# Editing a minibinder against an Acidobacteriota response regulatory domain-containing protein

Target sequence: MTETIAILVLDQDDPLTAKRVTEAIDEYQSVVIPCSSPEAILSTIQHKTVDVVILNLQQPFEKAFRLLSAIKATATQAEVIFVSRFDDETLWIWMEAIQRGAYEFLPKPLDLRELKRILIEVTEHHHPLKLRKLPPAPETSRRPPPGGGQSSFSQFRRF

Starting binder sequence: MSYELRRKARFLAFMYLYALYKAGVEVSEEEAEEYAEAIEEGNPEKIEEAYEVLKRIFEERGDEEAVEFLKNTYEEIMELA

Backbone model:
Amino acid sequence: MTETIAILVLDQDDPLTAKRVTEAIDEYQSVVIPCSSPEAILSTIQHKTVDVVILNLQQPFEKAFRLLSAIKATATQAEVIFVSRFDDETLWIWMEAIQRGAYEFLPKPLDLRELKRILIEVTEHHHPLKLRKLPPAPETSRRPPPGGGQSSFSQFRRF
Amino acid sequence: MSYELRRKARFLAFMYLYALYKAGVEVSEEEAEEYAEAIEEGNPEKIEEAYEVLKRIFEERGDEEAVEFLKNTYEEIMELA
């Protein structure tokens, strides 16, 4: 039985999303698999235990929601997190995603502390033994976190 | 508060804060954290405020499924708060 947090990422709009997810969870043993299509997601969950699927939510939204349904039907322990830019439809789409069974909706730009908290939450609930911390990376490869300004609510400030 | 309920409370908190933002209500980052924490800890006054604001928004949109979902979420949180 693996002790590795398995995360799939599908974001055809931003090739860096998988890297940011990796950075968010880099204190834990994890594998983050960037996928290029909904078919790649569904193929992977058929033969690999996956803890989290991160999906960029974009039009047409019905395709994204059908993928959500297929994931939940196939891998009942996998949680789906949508990520999306804020826009005028964000409130409605957020509500729809949650009603259809998404675990969470995160606005872009991604708050890595919030993403980490959510990934730990899901993992603790389903597979807590995967939450063993790795030794920290050398300081030259890590940015120290600044104080403040990293709560999920920072996207609601006006400038 | 259970895993599922905590998730629902966090959802309600974020939706409420986003609704305030879209309405042009100025909320400081500190106030936003206070509101979210209060909802996630089960403060009934803040949970009811969030529910009523969101319910009205989705009623005006004619989204009956969302209104029912919000009602069920509110009732579950309040029964265990």

All structures and effects on binding described here were computed rather than measured.

## Mutant 1: Y3F, F11P, F69G

The predicted effect of Y3F, F11P and F69G on binding was negative, so the starting design remained the reference, the best design so far. Phe3 still lay against target Tyr103 and His125, but Pro11 lost target Trp94 and Met95, and Gly69 gave up packing against target Met95, Ile98 and Gln99. The binder shifted. Proline and glycine probably both stripped away hydrophobic surface and destabilized their helices.

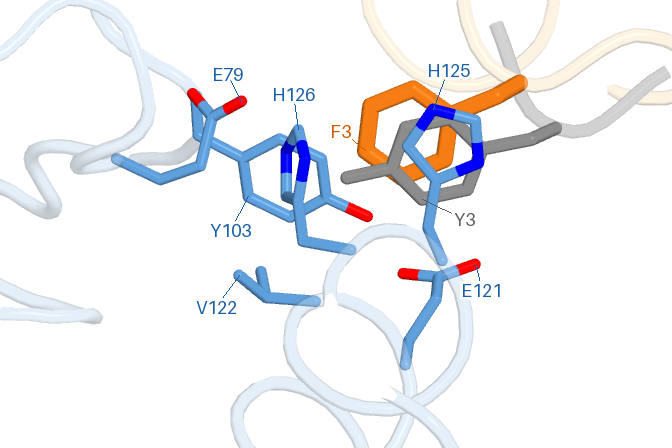
Y3F near target Tyr103 and His125, with the old side chain gray, the new one orange and target residues blue. Only one of the repeated predictions is pictured each time, with dashes for its possible hydrogen bonds; the description keeps to bonds found in a majority of the models.

## Mutant 2: A36Y, F58I, F69L

The binder bearing A36Y, F58I and F69L underperformed the reference in the predictions. Tyr36 lost alanine's contact with target Phe153, Ile58 kept only target Trp92, and Leu69 moved from target Met95 and Ile98 toward Glu96 as the binder shifted. Both phenylalanines had covered target Met95, and the smaller replacements may have been unable to reach it.

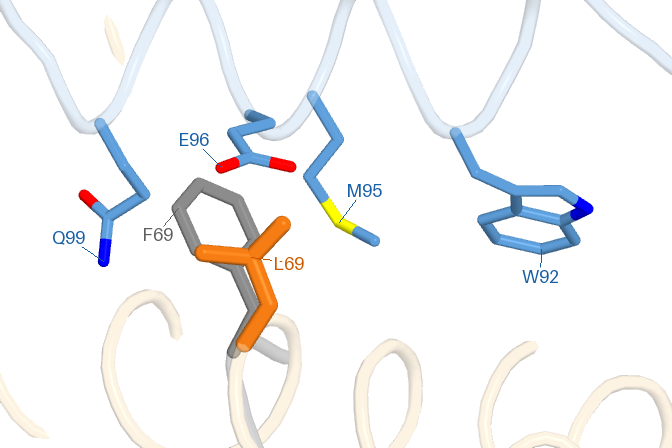
F69L near target Met95, Glu96 and Gln99, with the old binder superimposed on the new pose.

## Mutant 3: Y3N, R7K, L54A

In terms of predicted binding, Y3N, R7K and L54A were a large step backward from the reference. Binder Tyr3 and Arg7 had rested against target Tyr103, with Arg7 also hydrogen bonding to the target backbone, while Leu54 had only grazed target Leu91. The mutant could not be placed reliably on the target, so its contacts offered no explanation.

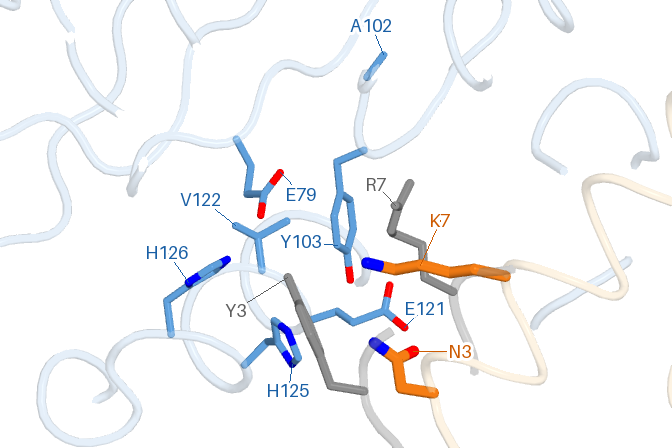
Y3N and R7K near target Ala102, Tyr103 and His125.

## Mutant 4: F14K

With F14K, predicted binding came out far stronger than for the reference. In the binder's first helix, Phe14 had packed against target Trp94, Ser152 and Phe153. Lys14 kept the last two, formed a salt bridge with target Glu104 and hydrogen bonded to the backbone of target Phe105. Its amino group apparently satisfied polar groups on this strand that a phenyl ring could not. This mutant became the reference.

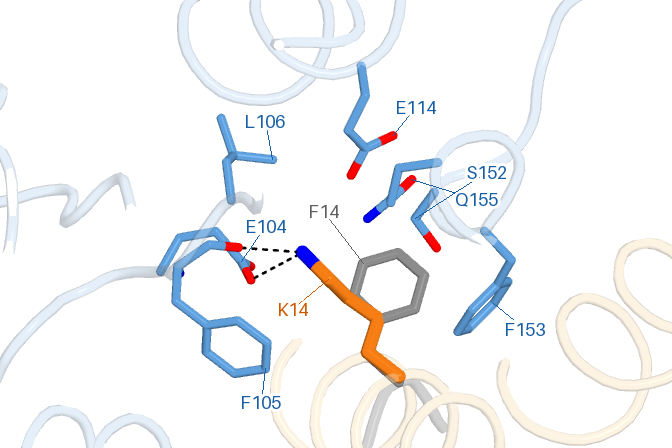
F14K near target Glu104, Phe105, Ser152 and Phe153.

## Mutant 5: Y18F

The computed effect of Y18F on binding was neutral, and the edit was not kept. Phe18 lost tyrosine's hydrogen bond to the backbone of target Asp87 and its contact with target Phe156, but remained among target Phe86, Thr90, Leu91 and Trp94. The ring therefore seemed to matter more than its hydroxyl.

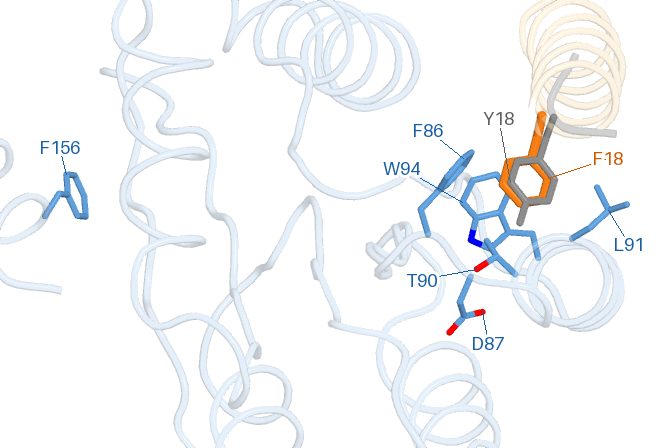
Y18F near target Phe86, Asp87, Leu91 and Trp94.

## Mutant 6: F11I, A36R, F58Y

The binder bearing F11I, A36R and F58Y was predicted to fall far short of the reference. Ile11 exchanged target Met95 for Phe105, while Tyr58 kept the old ring's partners. Position 36 lost target Phe153 and placed a positive charge near target Arg117, and the binder shifted. Repulsion and poorer packing may both have contributed.

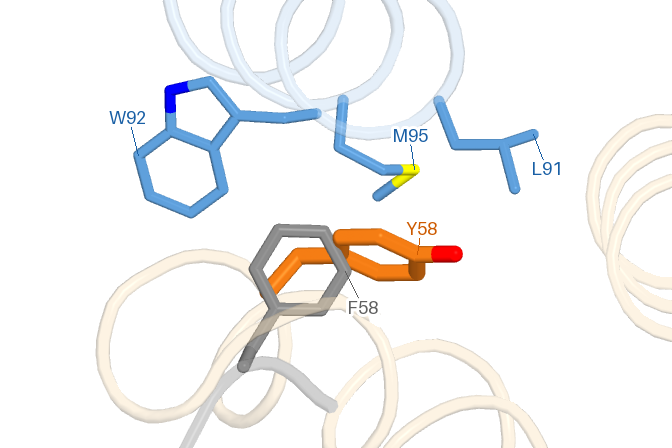
F58Y near target Leu91, Trp92 and Met95.

## Mutant 7: K14H, E29G, A36F

For modelled binding, K14H, E29G and A36F were a major setback. His14 hydrogen bonded to target Glu104 but lacked lysine's salt bridge and backbone bond. Gly29 gave up a salt bridge to target Arg157, and Phe36 lost target Phe153. Histidine, shorter and mostly uncharged, was plausibly a poor substitute for lysine, although its effect was not isolated.

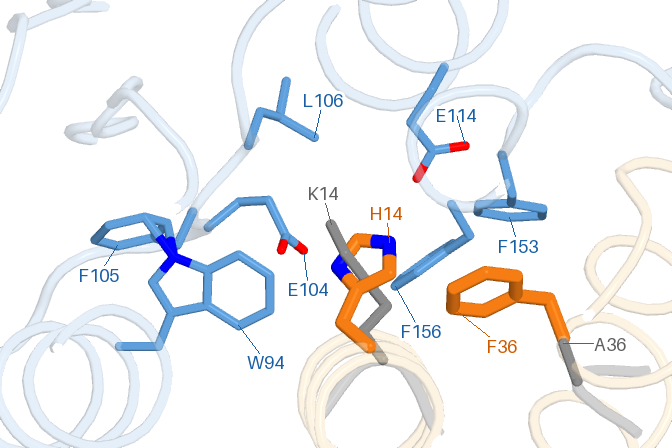
K14H and A36F near target Trp94, Glu104 and Phe153.

## Mutant 8: Y3H, Y18F, A66S

With Y3H, Y18F and A66S, computed binding came out stronger than for the reference. His3 preserved tyrosine's contacts, including a hydrogen bond to target Tyr103, and Phe18 kept most of its packing. Ser66 stayed against target Met95 and gained a hydrogen bond to target Gln99, while the backbone of binder Glu65 lost one. Since Y18F alone had been neutral, the gain probably involved the other edits. All three were carried forward.

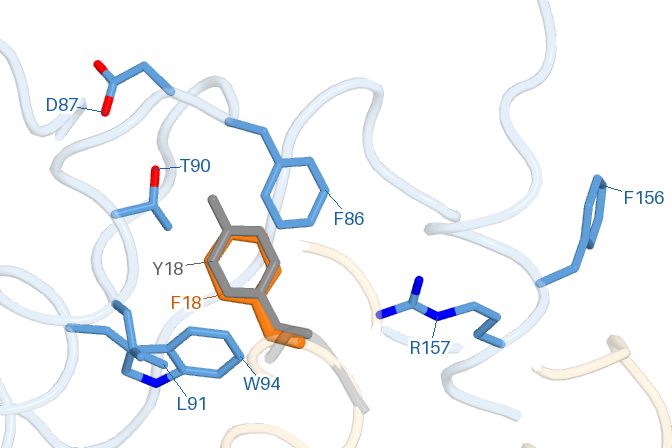
Y18F amid target Phe86, Thr90, Leu91 and Trp94.

## Mutant 9: H3N, E29I, S66Y

The predicted effect of H3N, E29I and S66Y on binding was strongly negative. Asn3 lost histidine's hold on target Tyr103, Glu121 and His125. Ile29 gained target Ser154 and Arg157, and Tyr66 reached target Trp92 and Glu96, while binder Ile57 lost that tryptophan. The added contacts did not compensate, perhaps because position 3 needed a ring or Tyr66 crowded its neighbors.

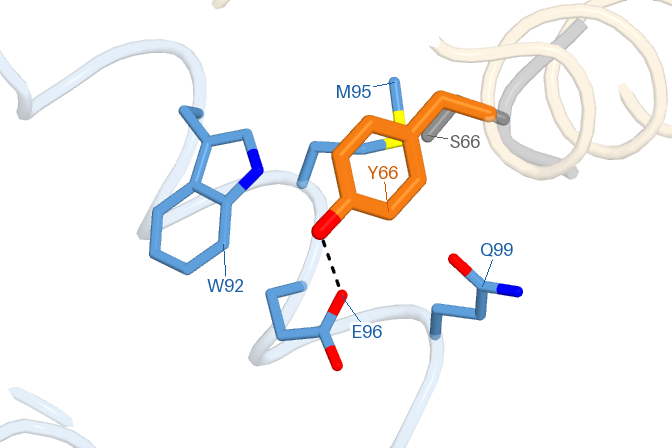
S66Y near target Trp92, Met95, Glu96 and Gln99.

## Mutant 10: E4P, R6N, F18W

The binder bearing E4P, R6N and F18W underperformed the reference in the calculations. Binder positions 4 and 6 had little or no contact with the target, yet nearby His3 came away from target Tyr103 and Glu121, possibly because proline disturbed the start of the helix. Trp18, though larger than phenylalanine, lost target Trp94.

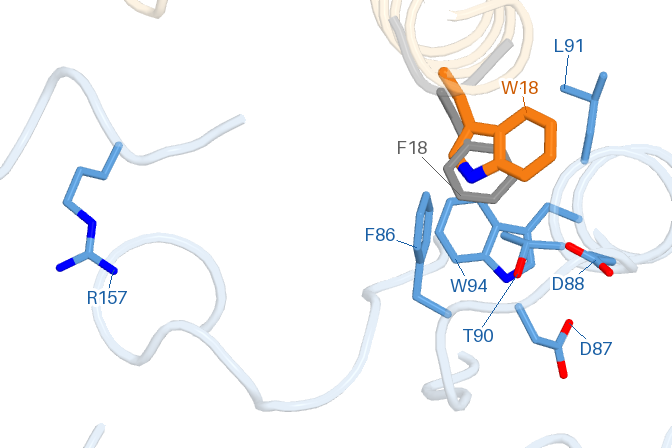
F18W near target Phe86, Leu91 and Trp94.

## Mutant 11: A9L, K22Y, E41S

In terms of predicted binding, A9L, K22Y and E41S were an improvement over the reference. Lys22 had only brushed target Asp87 and Asp88, whereas Tyr22 lay against target Leu91 and Trp92, a surface suited to an aromatic ring. Binder Phe11, Lys14 and Met15 also gained packing against target Phe105. Positions 9 and 41 made no lasting target contact, but could have acted indirectly. All three edits entered the reference.

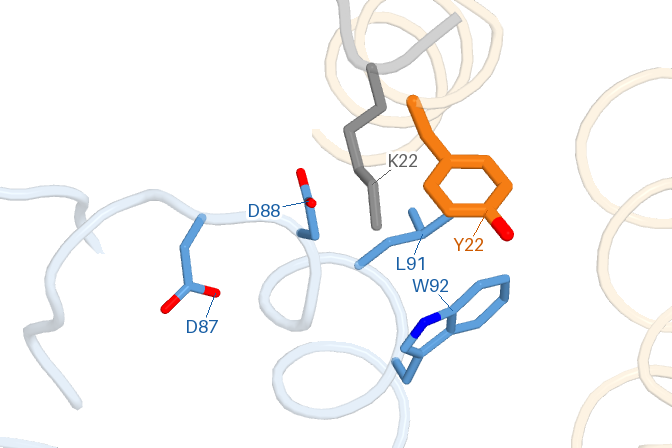
K22Y near target Asp87, Asp88, Leu91 and Trp92.

## Mutant 12: M15P

With M15P, modelled binding came out weaker than for the reference. Met15 had spanned target Leu91, Met95 and Phe105, while Pro15 reached only target Trp94. Binder Phe11 and Lys14 also lost packing against target Phe105, although Lys14 found new partners. Proline likely removed a useful hydrophobic side chain and strained the middle of the helix.

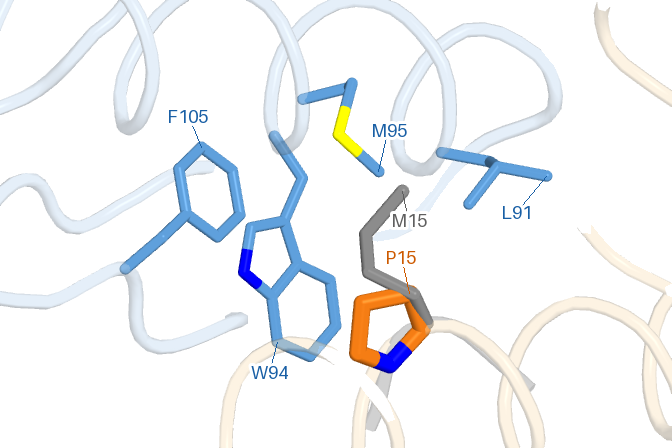
M15P near target Leu91, Trp94, Met95 and Phe105.

## Mutant 13: E65Q

The effect of E65Q on binding was predicted to be neutral, leaving the reference unchanged. Glu65 had scarcely met target Gln99, whereas Gln65 hydrogen bonded to it. Such a bond may gain little when it merely replaces bonds to water.

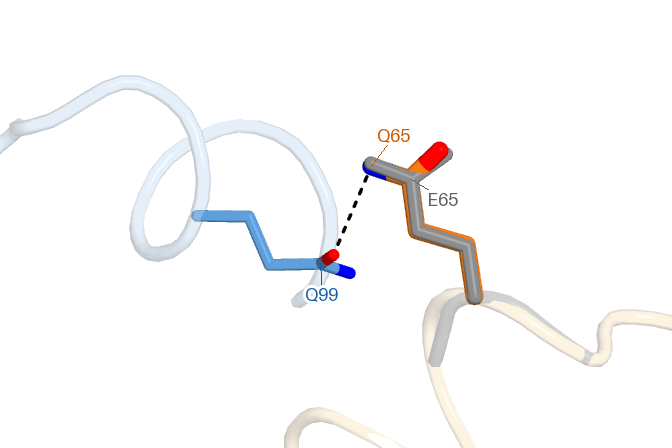
E65Q beside target Gln99.

## Mutant 14: R7D, Y22L, R61M

The binder bearing R7D, Y22L and R61M fell far below the reference in predicted binding. Asp7 lost arginine's packing and backbone hydrogen bond at target Tyr103 and brought a negative charge near target Glu121. Leu22 hardly reached target Leu91, while Met61 retained target Trp92. Charge repulsion may help explain why the binder shifted and its His3 lost contacts.

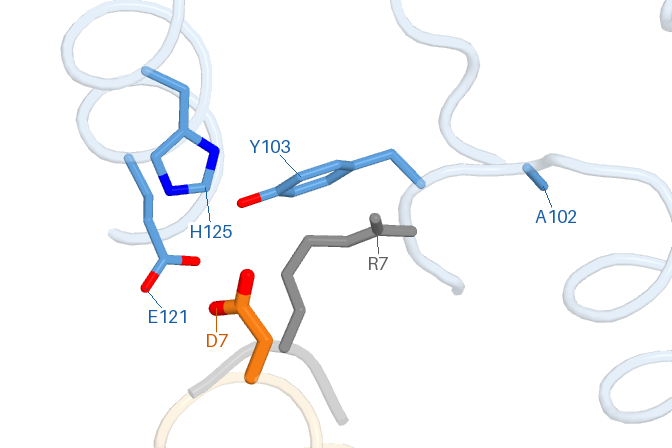
R7D near target Tyr103 and Glu121.

## Mutant 15: H3F, R7W, Y22S

In terms of computed binding, H3F, R7W and Y22S were neither a gain nor a loss, and were not kept. Phe3 retained histidine's packing without its hydrogen bond. Trp7 preserved the bond to the backbone of target Tyr103 and added target Ile98, while Ser22 gave up tyrosine's packing. Gains may have offset losses, or Tyr22 may have been dispensable.

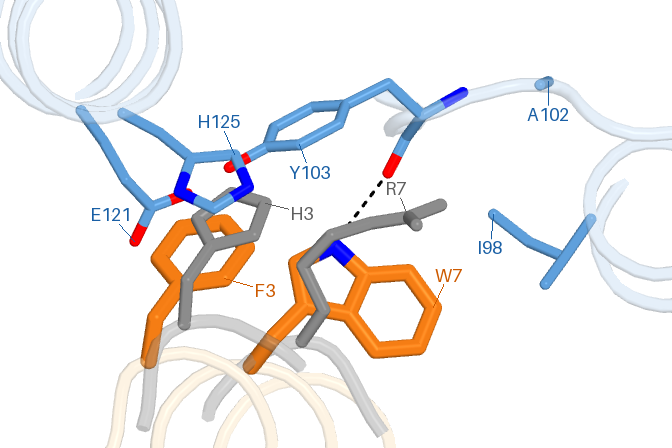
H3F and R7W near target Ile98, Tyr103 and His125.

## Mutant 16: F58D

With F58D, predicted binding came out weaker than for the reference. From the binder's third helix, Phe58 had covered target Leu91, Trp92 and Met95, but Asp58 only skimmed the last two. Binder Tyr22 and Ser66 also lost packing. A short, charged side chain appeared ill suited to this hydrophobic patch.

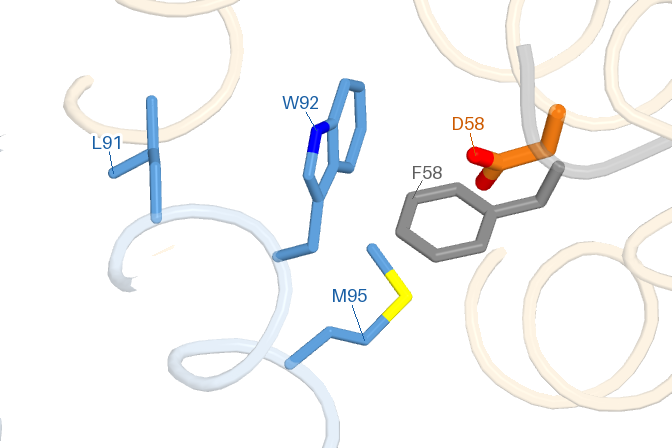
F58D near target Leu91, Trp92 and Met95.

## Mutant 17: R10K, I57N, L70E

The modelled effect of R10K, I57N and L70E on binding was strongly negative. Arg10 had formed salt bridges with target Glu104 and Glu121; Lys10 lost both but remained near the like charge of target Arg117. Asn57 lost target Trp92, Glu70 put a charge against target Met95, and the binder shifted. Any of these changes could have been costly.

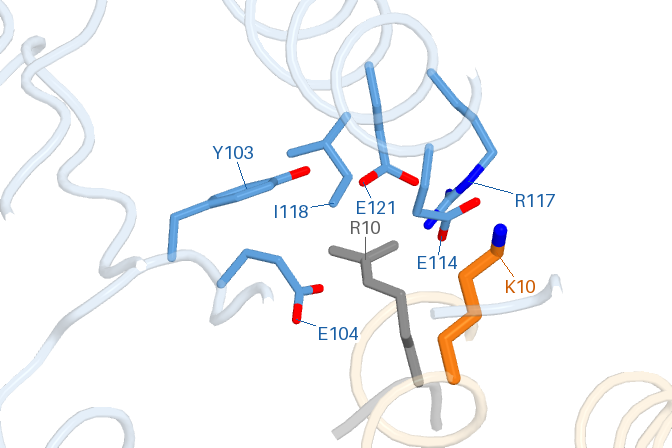
R10K near target Glu104, Arg117 and Glu121.

## Mutant 18: E40Q

The binder bearing E40Q was predicted to perform like the reference, which was retained. Glu40 had made only glancing contact with target Arg117, and Gln40 had no stable partner, suggesting that this position contributed little.

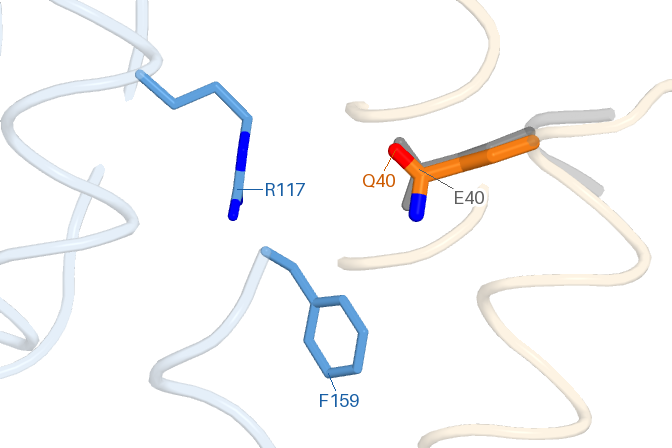
E40Q with target Arg117 and Phe159.

## Mutant 19: F11N, I57N, F58Y

For predicted binding, F11N, I57N and F58Y were a large step backward. Asn11 gave up phenylalanine's packing against target Met95, Ile98 and Phe105, and Asn57 lost target Trp92. Tyr58 kept target Trp92 and Met95 and hydrogen bonded to the backbone of target Leu91. That bond probably could not repay the lost hydrophobic contact.

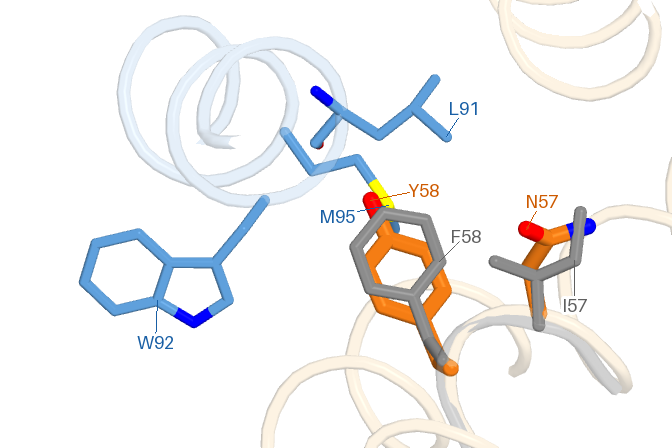
F58Y and I57N near target Leu91, Trp92 and Met95, with the old binder superimposed on the new pose.

## The design with Y3H, A9L, F14K, Y18F, K22Y, E41S and A66S

Mutant 11, which also carried the edits of mutants 4 and 8, was the best design overall. Its interface was modelled with confidence, and its predicted binding was far better than that of the starting design.

Final binder sequence: MSHELRRKLRFLAKMYLFALYYAGVEVSEEEAEEYAEAIESGNPEKIEEAYEVLKRIFEERGDEESVEFLKNTYEEIMELA

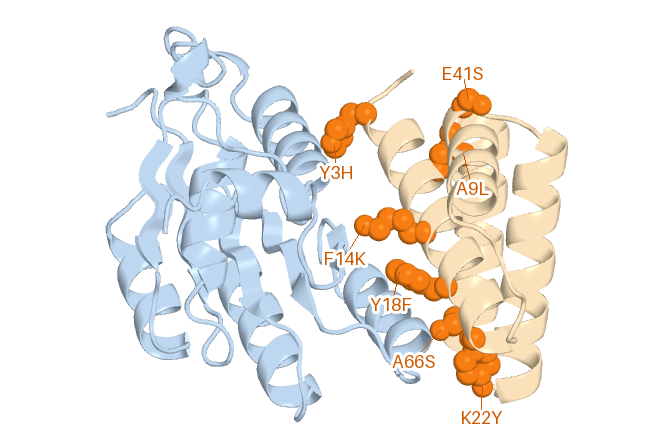
The final complex, with the target pale blue, the binder pale orange and side chains that differ from the start as orange spheres.

## What the target favored

The predictions favored hydrophobic cover over target Leu91, Trp92, Met95 and Ile98, supplied by binder Phe11, Met15, Ile57, Phe58, Phe69 and Leu70. Beside these, binder position 18 accepted phenylalanine or tyrosine against target Phe86 and Trp94. Binder Tyr22 and Ser66 extended the contacts, although neither was tested alone.

Around the target's strand, they favored well-placed positive charges and hydrogen bond donors. The clearest case was binder Lys14, which reached target Glu104 and the Phe105 backbone, while binder Arg10 bridged target Glu104 and Glu121. Contact with target Tyr103 was best maintained by a ring at binder position 3 and arginine or tryptophan at position 7.

Single edits argued against proline at binder position 15 and aspartate at 58. Less directly, the predictions for combined edits disfavored small or polar replacements in the hydrophobic patch, bulky residues at binder position 36, and new like charges near target Arg117 or Glu121.